Biochemist: An exposed phenylalanine marks this helical site on our target, bacteriohemerythrin from Geoalkalibacter sp.

The target is: MTITAFIQWTPAYSVRNTVLDRQHQFVIEVINELYQARLHRRTALEFRAIFQKLSQYTRTHLAYEEKFLADNGYPEQEAHARLHQAMKIRIHAIEQQNETDDVDISQELFDFLKDWWLTHILEEDMRYAKYFENRSS

The starting 68-residue minibinder is: NSPLSEEEREELREDKAMGQEFGEYLLKYSNDKEAVERYMRDIEEAENLEEWFKAFDALQEALEAAEQ

Modelled complex:
Amino acid sequence: MTITAFIQWTPAYSVRNTVLDRQHQFVIEVINELYQARLHRRTALEFRAIFQKLSQYTRTHLAYEEKFLADNGYPEQEAHARLHQAMKIRIHAIEQQNETDDVDISQELFDFLKDWWLTHILEEDMRYAKYFENRSS
Amino acid sequence: NSPLSEEEREELREDKAMGQEFGEYLLKYSNDKEAVERYMRDIEEAENLEEWFKAFDALQEALEAAEQ
Repeated sequence: MTITAFIQWTPAYSVRNTVLDRQHQFVIEVINELYQARLHRRTALEFRAIFQKLSQYTRTHLAYEEKFLADNGYPEQEAHARLHQAMKIRIHAIEQQNETDDVDISQELFDFLKDWWLTHILEEDMRYAKYFENRSS
Repeated sequence: NSPLSEEEREELREDKAMGQEFGEYLLKYSNDKEAVERYMRDIEEAENLEEWFKAFDALQEALEAAEQ
């Protein structure tokens, strides 16, 4: 039992797609790793490396999801991609700040990461899950 | 002529590295380890992003069948 799991995956987060669910779980694991680095007072270099991993995986996952939605005819895929673009811009800005300043990560950053990812999954991703579920019926 | 720009090659390299890390994560939890290992080989051998994306699609199909 770990007291340091910042975000815990639950079945309520499933979009009923195995690879996408695993990708969401992996993002959550990286966010939890970043939180652990804060709690254990890891070096600025270590923290920056984990954040770069989060940024890289976020970009890669969002690109795969966008292609999945386009390939499968999700009508709102462009609007969904615009939400993704806003996140990618925000994450890039944080990376730039981390390179020029002390990487003392605030609780505000972790609240943002948790809120964005869980809200996106539970609201925006769930819209496409419902869309595909309705088509199969 | 090379079909990939410098930017595209760097992006593919980064995607492959992340895809391998995702594969290592999946090996801990998957019921179909052969499918995960095949995915990891496919992304390493991908020559462009389309081939890289296809590796994920094949993985999805295999994992969904295993978890039915």

Structural biologist: Every structure and effect we discuss comes from computational prediction rather than measurement.

Biochemist: Take E21Q, F22V and Y25R in the binder's first helix. Glu21 grazes target Phe26 and Lys53, Phe22 rests against target Arg22, Gln23 and Phe26, and Tyr25 meets target Phe26 and Glu29.

Structural biologist: That mutant ranks far lower than the start, with no reliable placement. Removing two aromatic rings around target Phe26 may be responsible, but the substitutions cannot be separated.

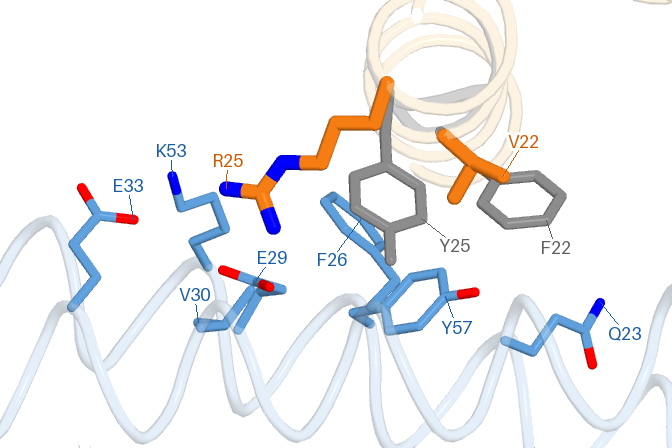
Y25R and F22V are overlaid on the earlier pose near target Gln23, Phe26 and Glu29, with old side chains gray, new ones orange and target residues blue. Throughout, dashed lines are the polar contacts of just the one model drawn; the text counts only contacts that most of the models share.

Biochemist: What about E21D with F53W and Q60R in the third helix? Phe53 touches target Ala63, Tyr64 and Lys67, while Gln60 hydrogen-bonds to the backbone of target Thr18 and Val19.

Structural biologist: It scores below the parent sequence, and its pose is uncertain. The larger side chains may fit poorly.

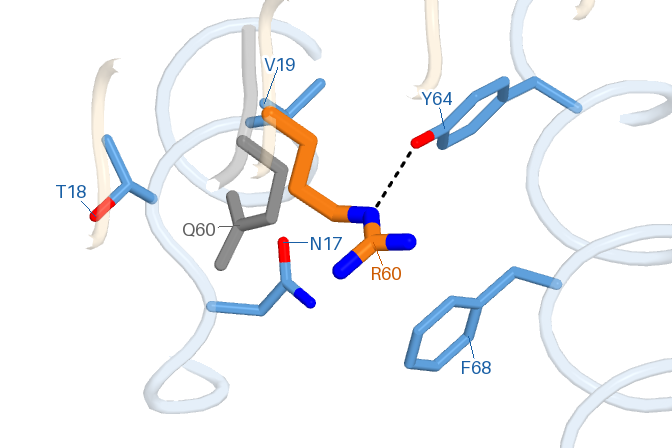
Q60R is shown with target Thr18, Val19 and Tyr64.

Biochemist: And W52N alone? Trp52 lies against target Thr60.

Structural biologist: It is computed to be unfavorable. No dependable pose emerges, but small, polar asparagine probably cannot cover the threonine as a ring does.

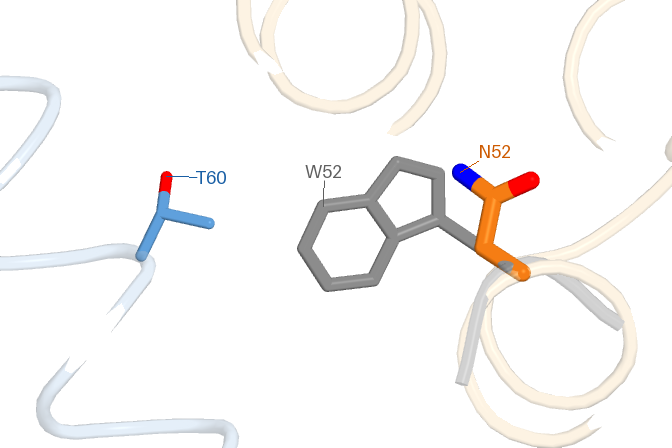
W52N appears beside target Thr60.

Biochemist: D15P replaces an aspartate that forms a salt bridge with target Arg59 and a hydrogen bond with target Thr60.

Structural biologist: This ranks lower and cannot be placed confidently. Proline offers neither interaction and, lacking a backbone amide hydrogen, may distort the first helix.

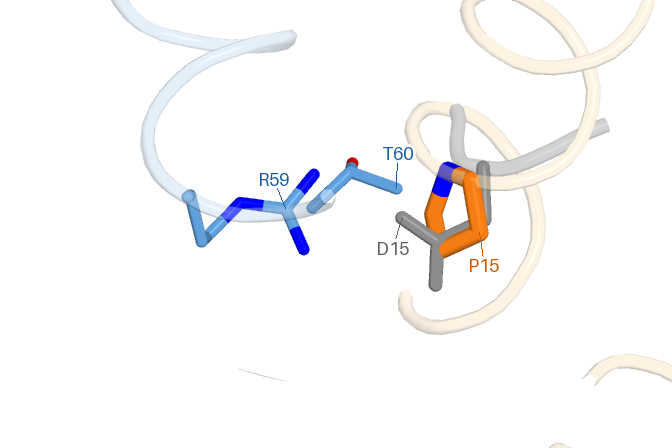
D15P is overlaid on the earlier pose near target Arg59 and Thr60.

Biochemist: How does Y25W fare, where tyrosine touches target Phe26 and Glu29?

Structural biologist: It scores far above the start and becomes the parent sequence. Tryptophan keeps both contacts, reaches target Arg22 and Gln25, and hydrogen-bonds to target Glu29. Its broad ring, with a donor nitrogen, likely suits this partly aromatic, partly polar patch.

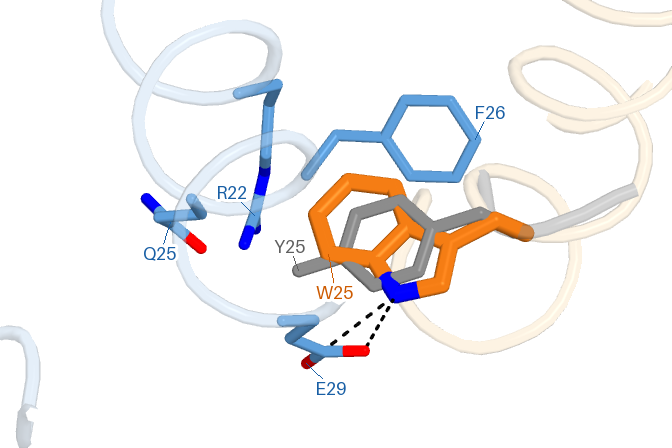
Y25W is shown with target Arg22, Gln25, Phe26 and Glu29.

Biochemist: A17R changes an alanine with no consistent target contact.

Structural biologist: The mutant ranks lower. Arginine only brushes target Gln56, which does not explain the drop.

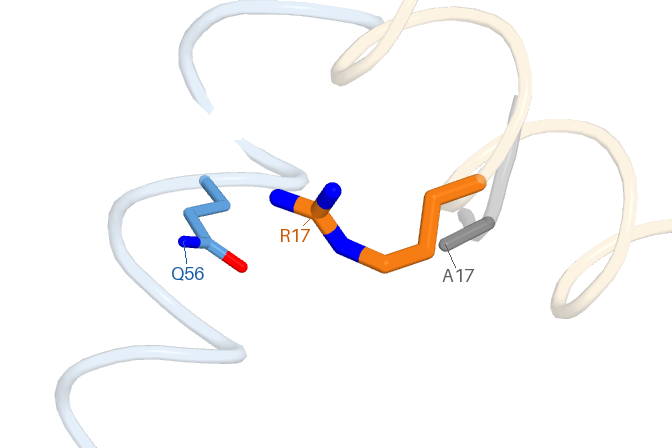
A17R appears near target Gln56.

Biochemist: Consider M18W, F22M and L59M. Met18 touches target Tyr57 and Thr60, Phe22 still meets target Arg22, Gln23 and Phe26, and Leu59 covers target Val19.

Structural biologist: Together they are computed to be strongly unfavorable, leaving no trustworthy pose. Tryptophan might crowd the interface, or losing the Phe22 ring might loosen it.

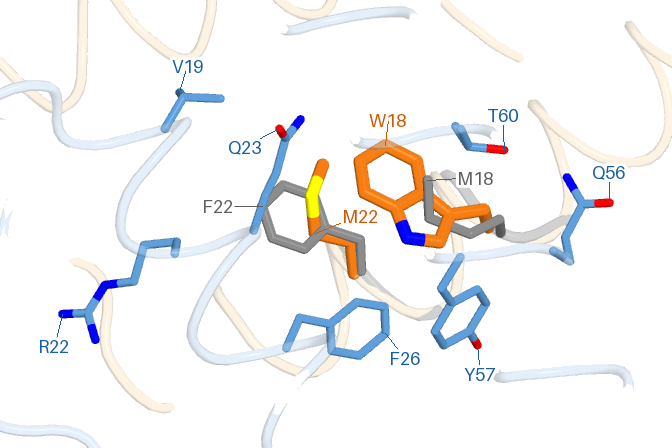
M18W and F22M are overlaid on the earlier pose near target Phe26, Tyr57 and Thr60.

Biochemist: What does W52F do to the contact with target Thr60?

Structural biologist: It ranks far higher and joins Y25W in the parent sequence. Phenylalanine still rests on that threonine, although binder Glu11 loses a salt bridge to target Arg59. Given the asparagine result, I infer that this position prefers a compact hydrophobic ring.

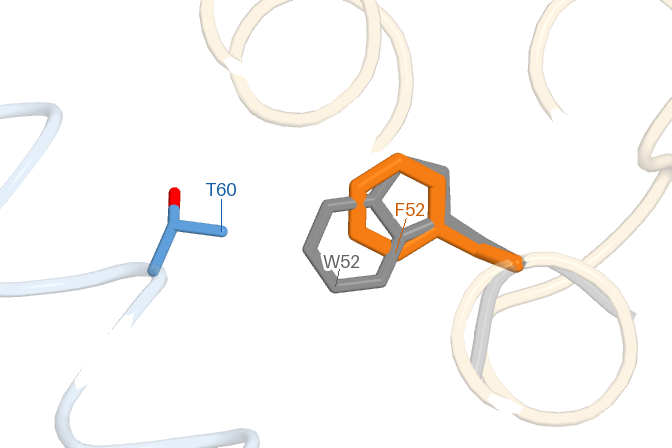
W52F appears beside target Thr60.

Biochemist: And E67L? That glutamate now just skims target Thr18.

Structural biologist: It scores below the parent sequence. Leucine makes the same marginal contact, and binder Glu64 gains a hydrogen bond to that threonine, so the contacts leave the result unexplained.

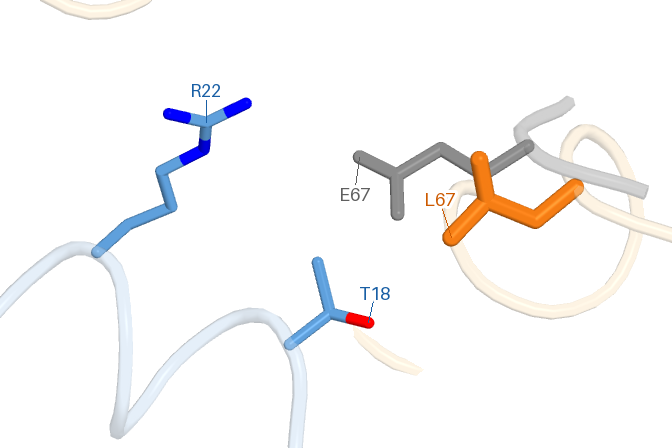
E67L is shown with target Thr18 and Arg22.

Biochemist: Take E21K, L26Y and Q60M. Glu21 now hydrogen-bonds to target Tyr57, Leu26 leans on target Arg22, and Gln60 holds the backbone of target Thr18 and Val19.

Structural biologist: This mutant ranks far lower, without a credible pose. Methionine cannot reproduce the amide's hydrogen bonds, though the charge reversal or the bulkier tyrosine could also matter.

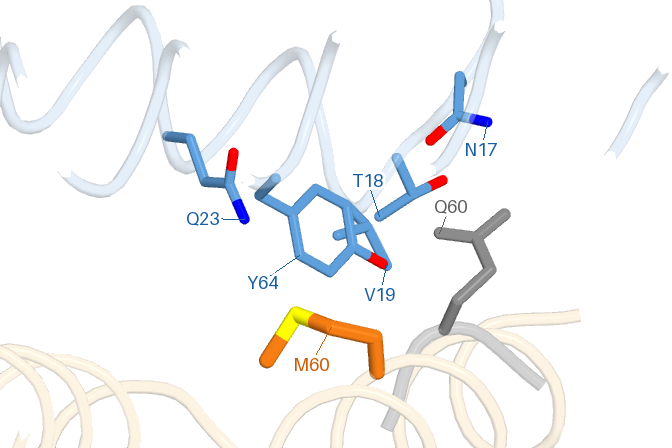
Q60M is shown with target Thr18, Val19 and Tyr64.

Biochemist: Suppose Q60M comes with M18L and L63Y instead. Met18 currently touches target Phe26, Tyr57 and Thr60, and Leu63 touches target Thr18.

Structural biologist: That scores far below the parent sequence. Leu18 trades target Thr60 for Lys53 and Gln56. Met60 meets target Val19, Gln23 and Tyr64 without the backbone bonds, while Tyr63 hydrogen-bonds to target Arg22. Elsewhere, binder Glu21 approaches target Lys53 and like-charged Glu33, and binder Phe22 leaves target Arg22 and Gln23. The interface seems to shift, but no single substitution can be blamed.

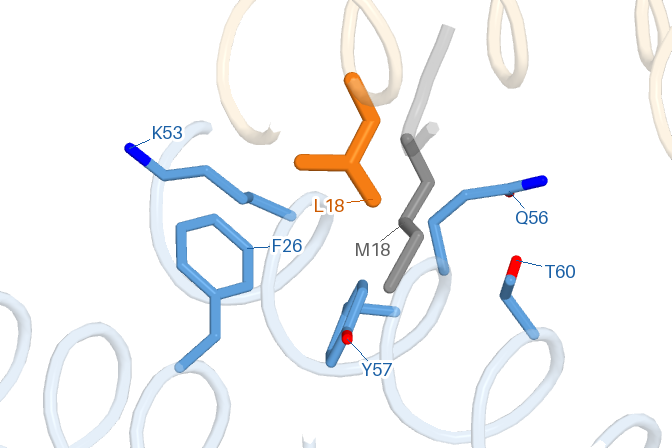
M18L is shown with target Phe26, Lys53, Gln56, Tyr57 and Thr60.

Biochemist: What about F22I alone, replacing the ring against target Arg22, Gln23 and Phe26?

Structural biologist: It is computed to be strongly unfavorable. Isoleucine misses target Gln23, and binder Trp25 loses target Gln25, Phe26 and Glu29. The flat ring probably both fills this spot and supports its tryptophan neighbor, consistent with the valine and methionine mutants.

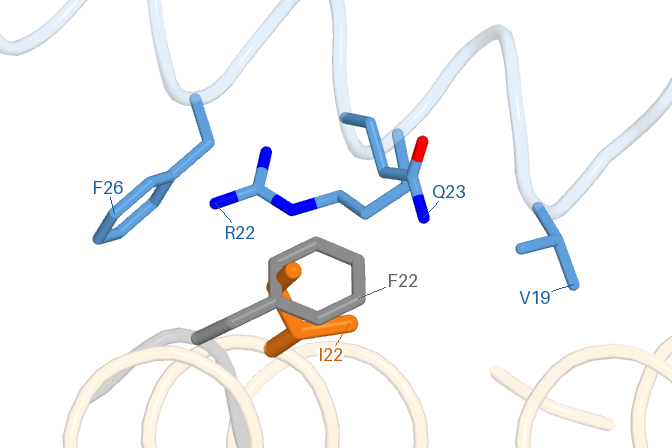
F22I appears among target Val19, Arg22, Gln23 and Phe26.

Biochemist: E61V alters a glutamate with no lasting target contact.

Structural biologist: The ranking is essentially unchanged. Valine also stays clear of the target, and a new salt bridge between binder Asp57 and target Lys67 brings no evident benefit.

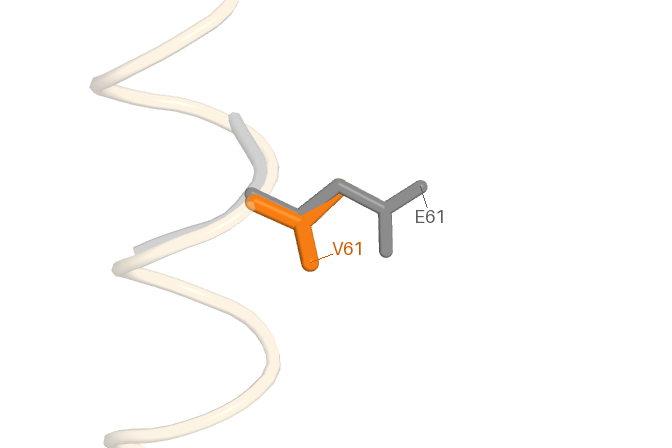
E61V is shown with no target residue close enough to draw.

Biochemist: And E50D, at another glutamate without a steady partner?

Structural biologist: It scores about level with the parent sequence. Aspartate grazes target Lys67, probably too lightly to matter.

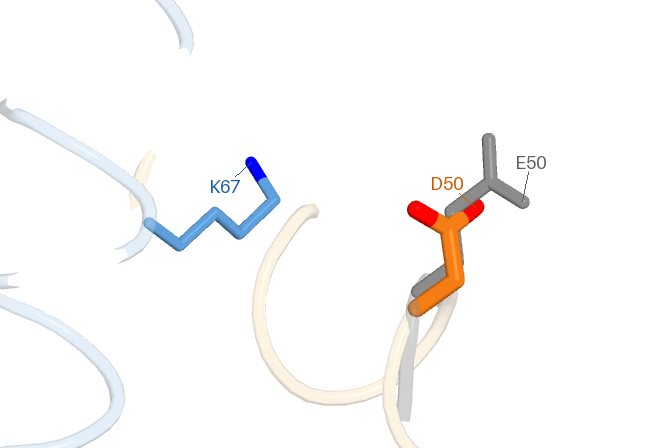
E50D appears near target Lys67.

Biochemist: E64Q neutralizes a residue that brushes target Asn17 and Thr18.

Structural biologist: It ranks about the same. Glutamine drops those apparently dispensable contacts, and binder Asp57 again pairs with target Lys67. The parent sequence still carries only Y25W and W52F.

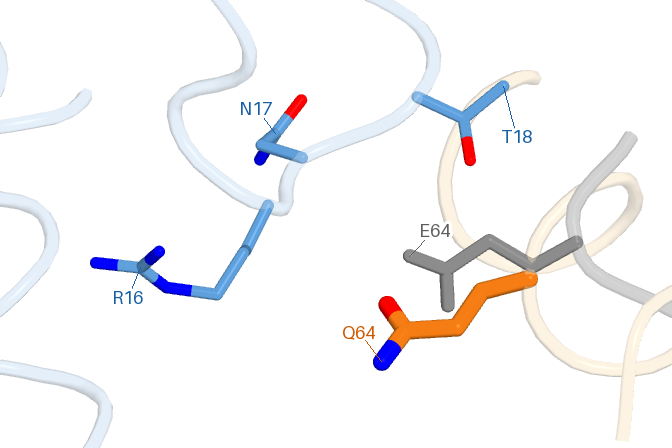
E64Q is shown with target Arg16, Asn17 and Thr18.

Biochemist: Consider D15Y, F56L and Q60N. Asp15 makes polar contacts with target Gln56, Arg59 and Thr60, Phe56 touches target Gln23 and Tyr64, and Gln60 lies along target Asn17, Thr18 and Val19.

Structural biologist: This mutant scores above the parent sequence and replaces it. Tyr15 rests on target Thr60 and Ala63, Leu56 retains target Tyr64, and Asn60 preserves the backbone hydrogen bonds to target Thr18 and Val19. Binder Glu64 also bonds to that Thr18 backbone, and binder Glu14 and Glu21 gain target Gln56 and Phe26 respectively, although Trp25 leaves target Glu29. Plausibly, tyrosine packing replaces the aspartate's polar contacts while the shorter amide does glutamine's job, but the credit belongs to the combination.

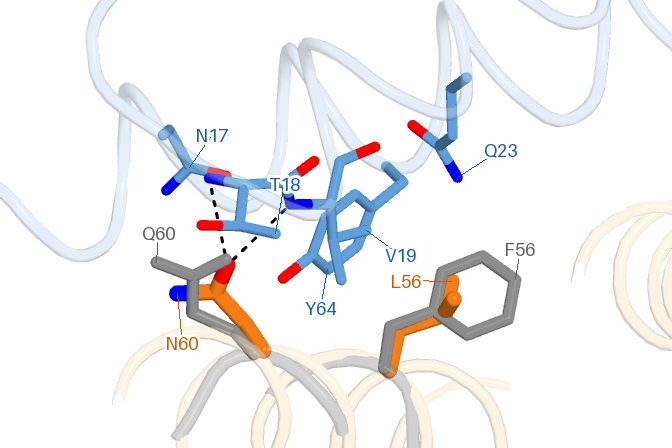
Q60N and F56L are shown with target Thr18, Val19, Gln23 and Tyr64.

Biochemist: Which design is best overall?

Structural biologist: The one carrying D15Y, Y25W, W52F, F56L and Q60N, which ranks far higher than the start and has a confidently predicted interface.

Its sequence is: NSPLSEEEREELREYKAMGQEFGEWLLKYSNDKEAVERYMRDIEEAENLEEFFKALDALNEALEAAEQ

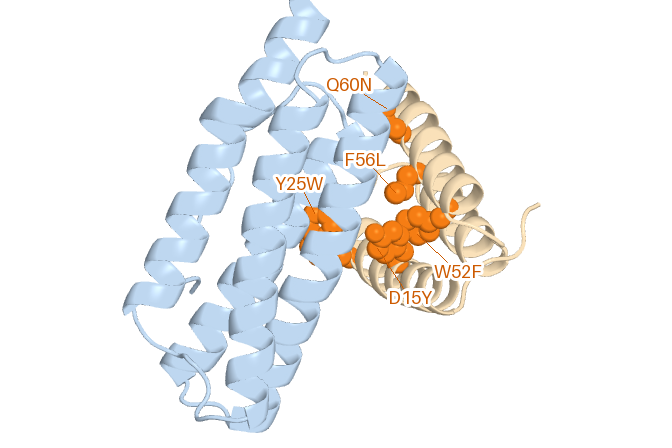
The whole final complex shows the target in pale blue and the binder in pale orange, with side chains that differ from the start as orange spheres.

Biochemist: So what does this target want from a binder?

Structural biologist: The predictions favor phenylalanine at binder position 22 and tryptophan at 25 around target Phe26, plus phenylalanine at 52 against target Thr60. Single substitutions support those choices. Combined substitutions suggest an amide at 60 for the backbone of target Thr18 and Val19, methionine at 18, and room for tyrosine at 15 and leucine at 56. Binder Leu26, Phe53, Leu59 and Leu63 complete the modelled hydrophobic face, while Glu14 pairs with target Arg59 and Asp57 hydrogen-bonds to target Tyr64.

Changes to binder glutamates 50, 61 and 64 make little computed difference. The predictions argue against proline at 15, arginine at 17, asparagine at 52, leucine at 67 and, especially, losing the ring at 22.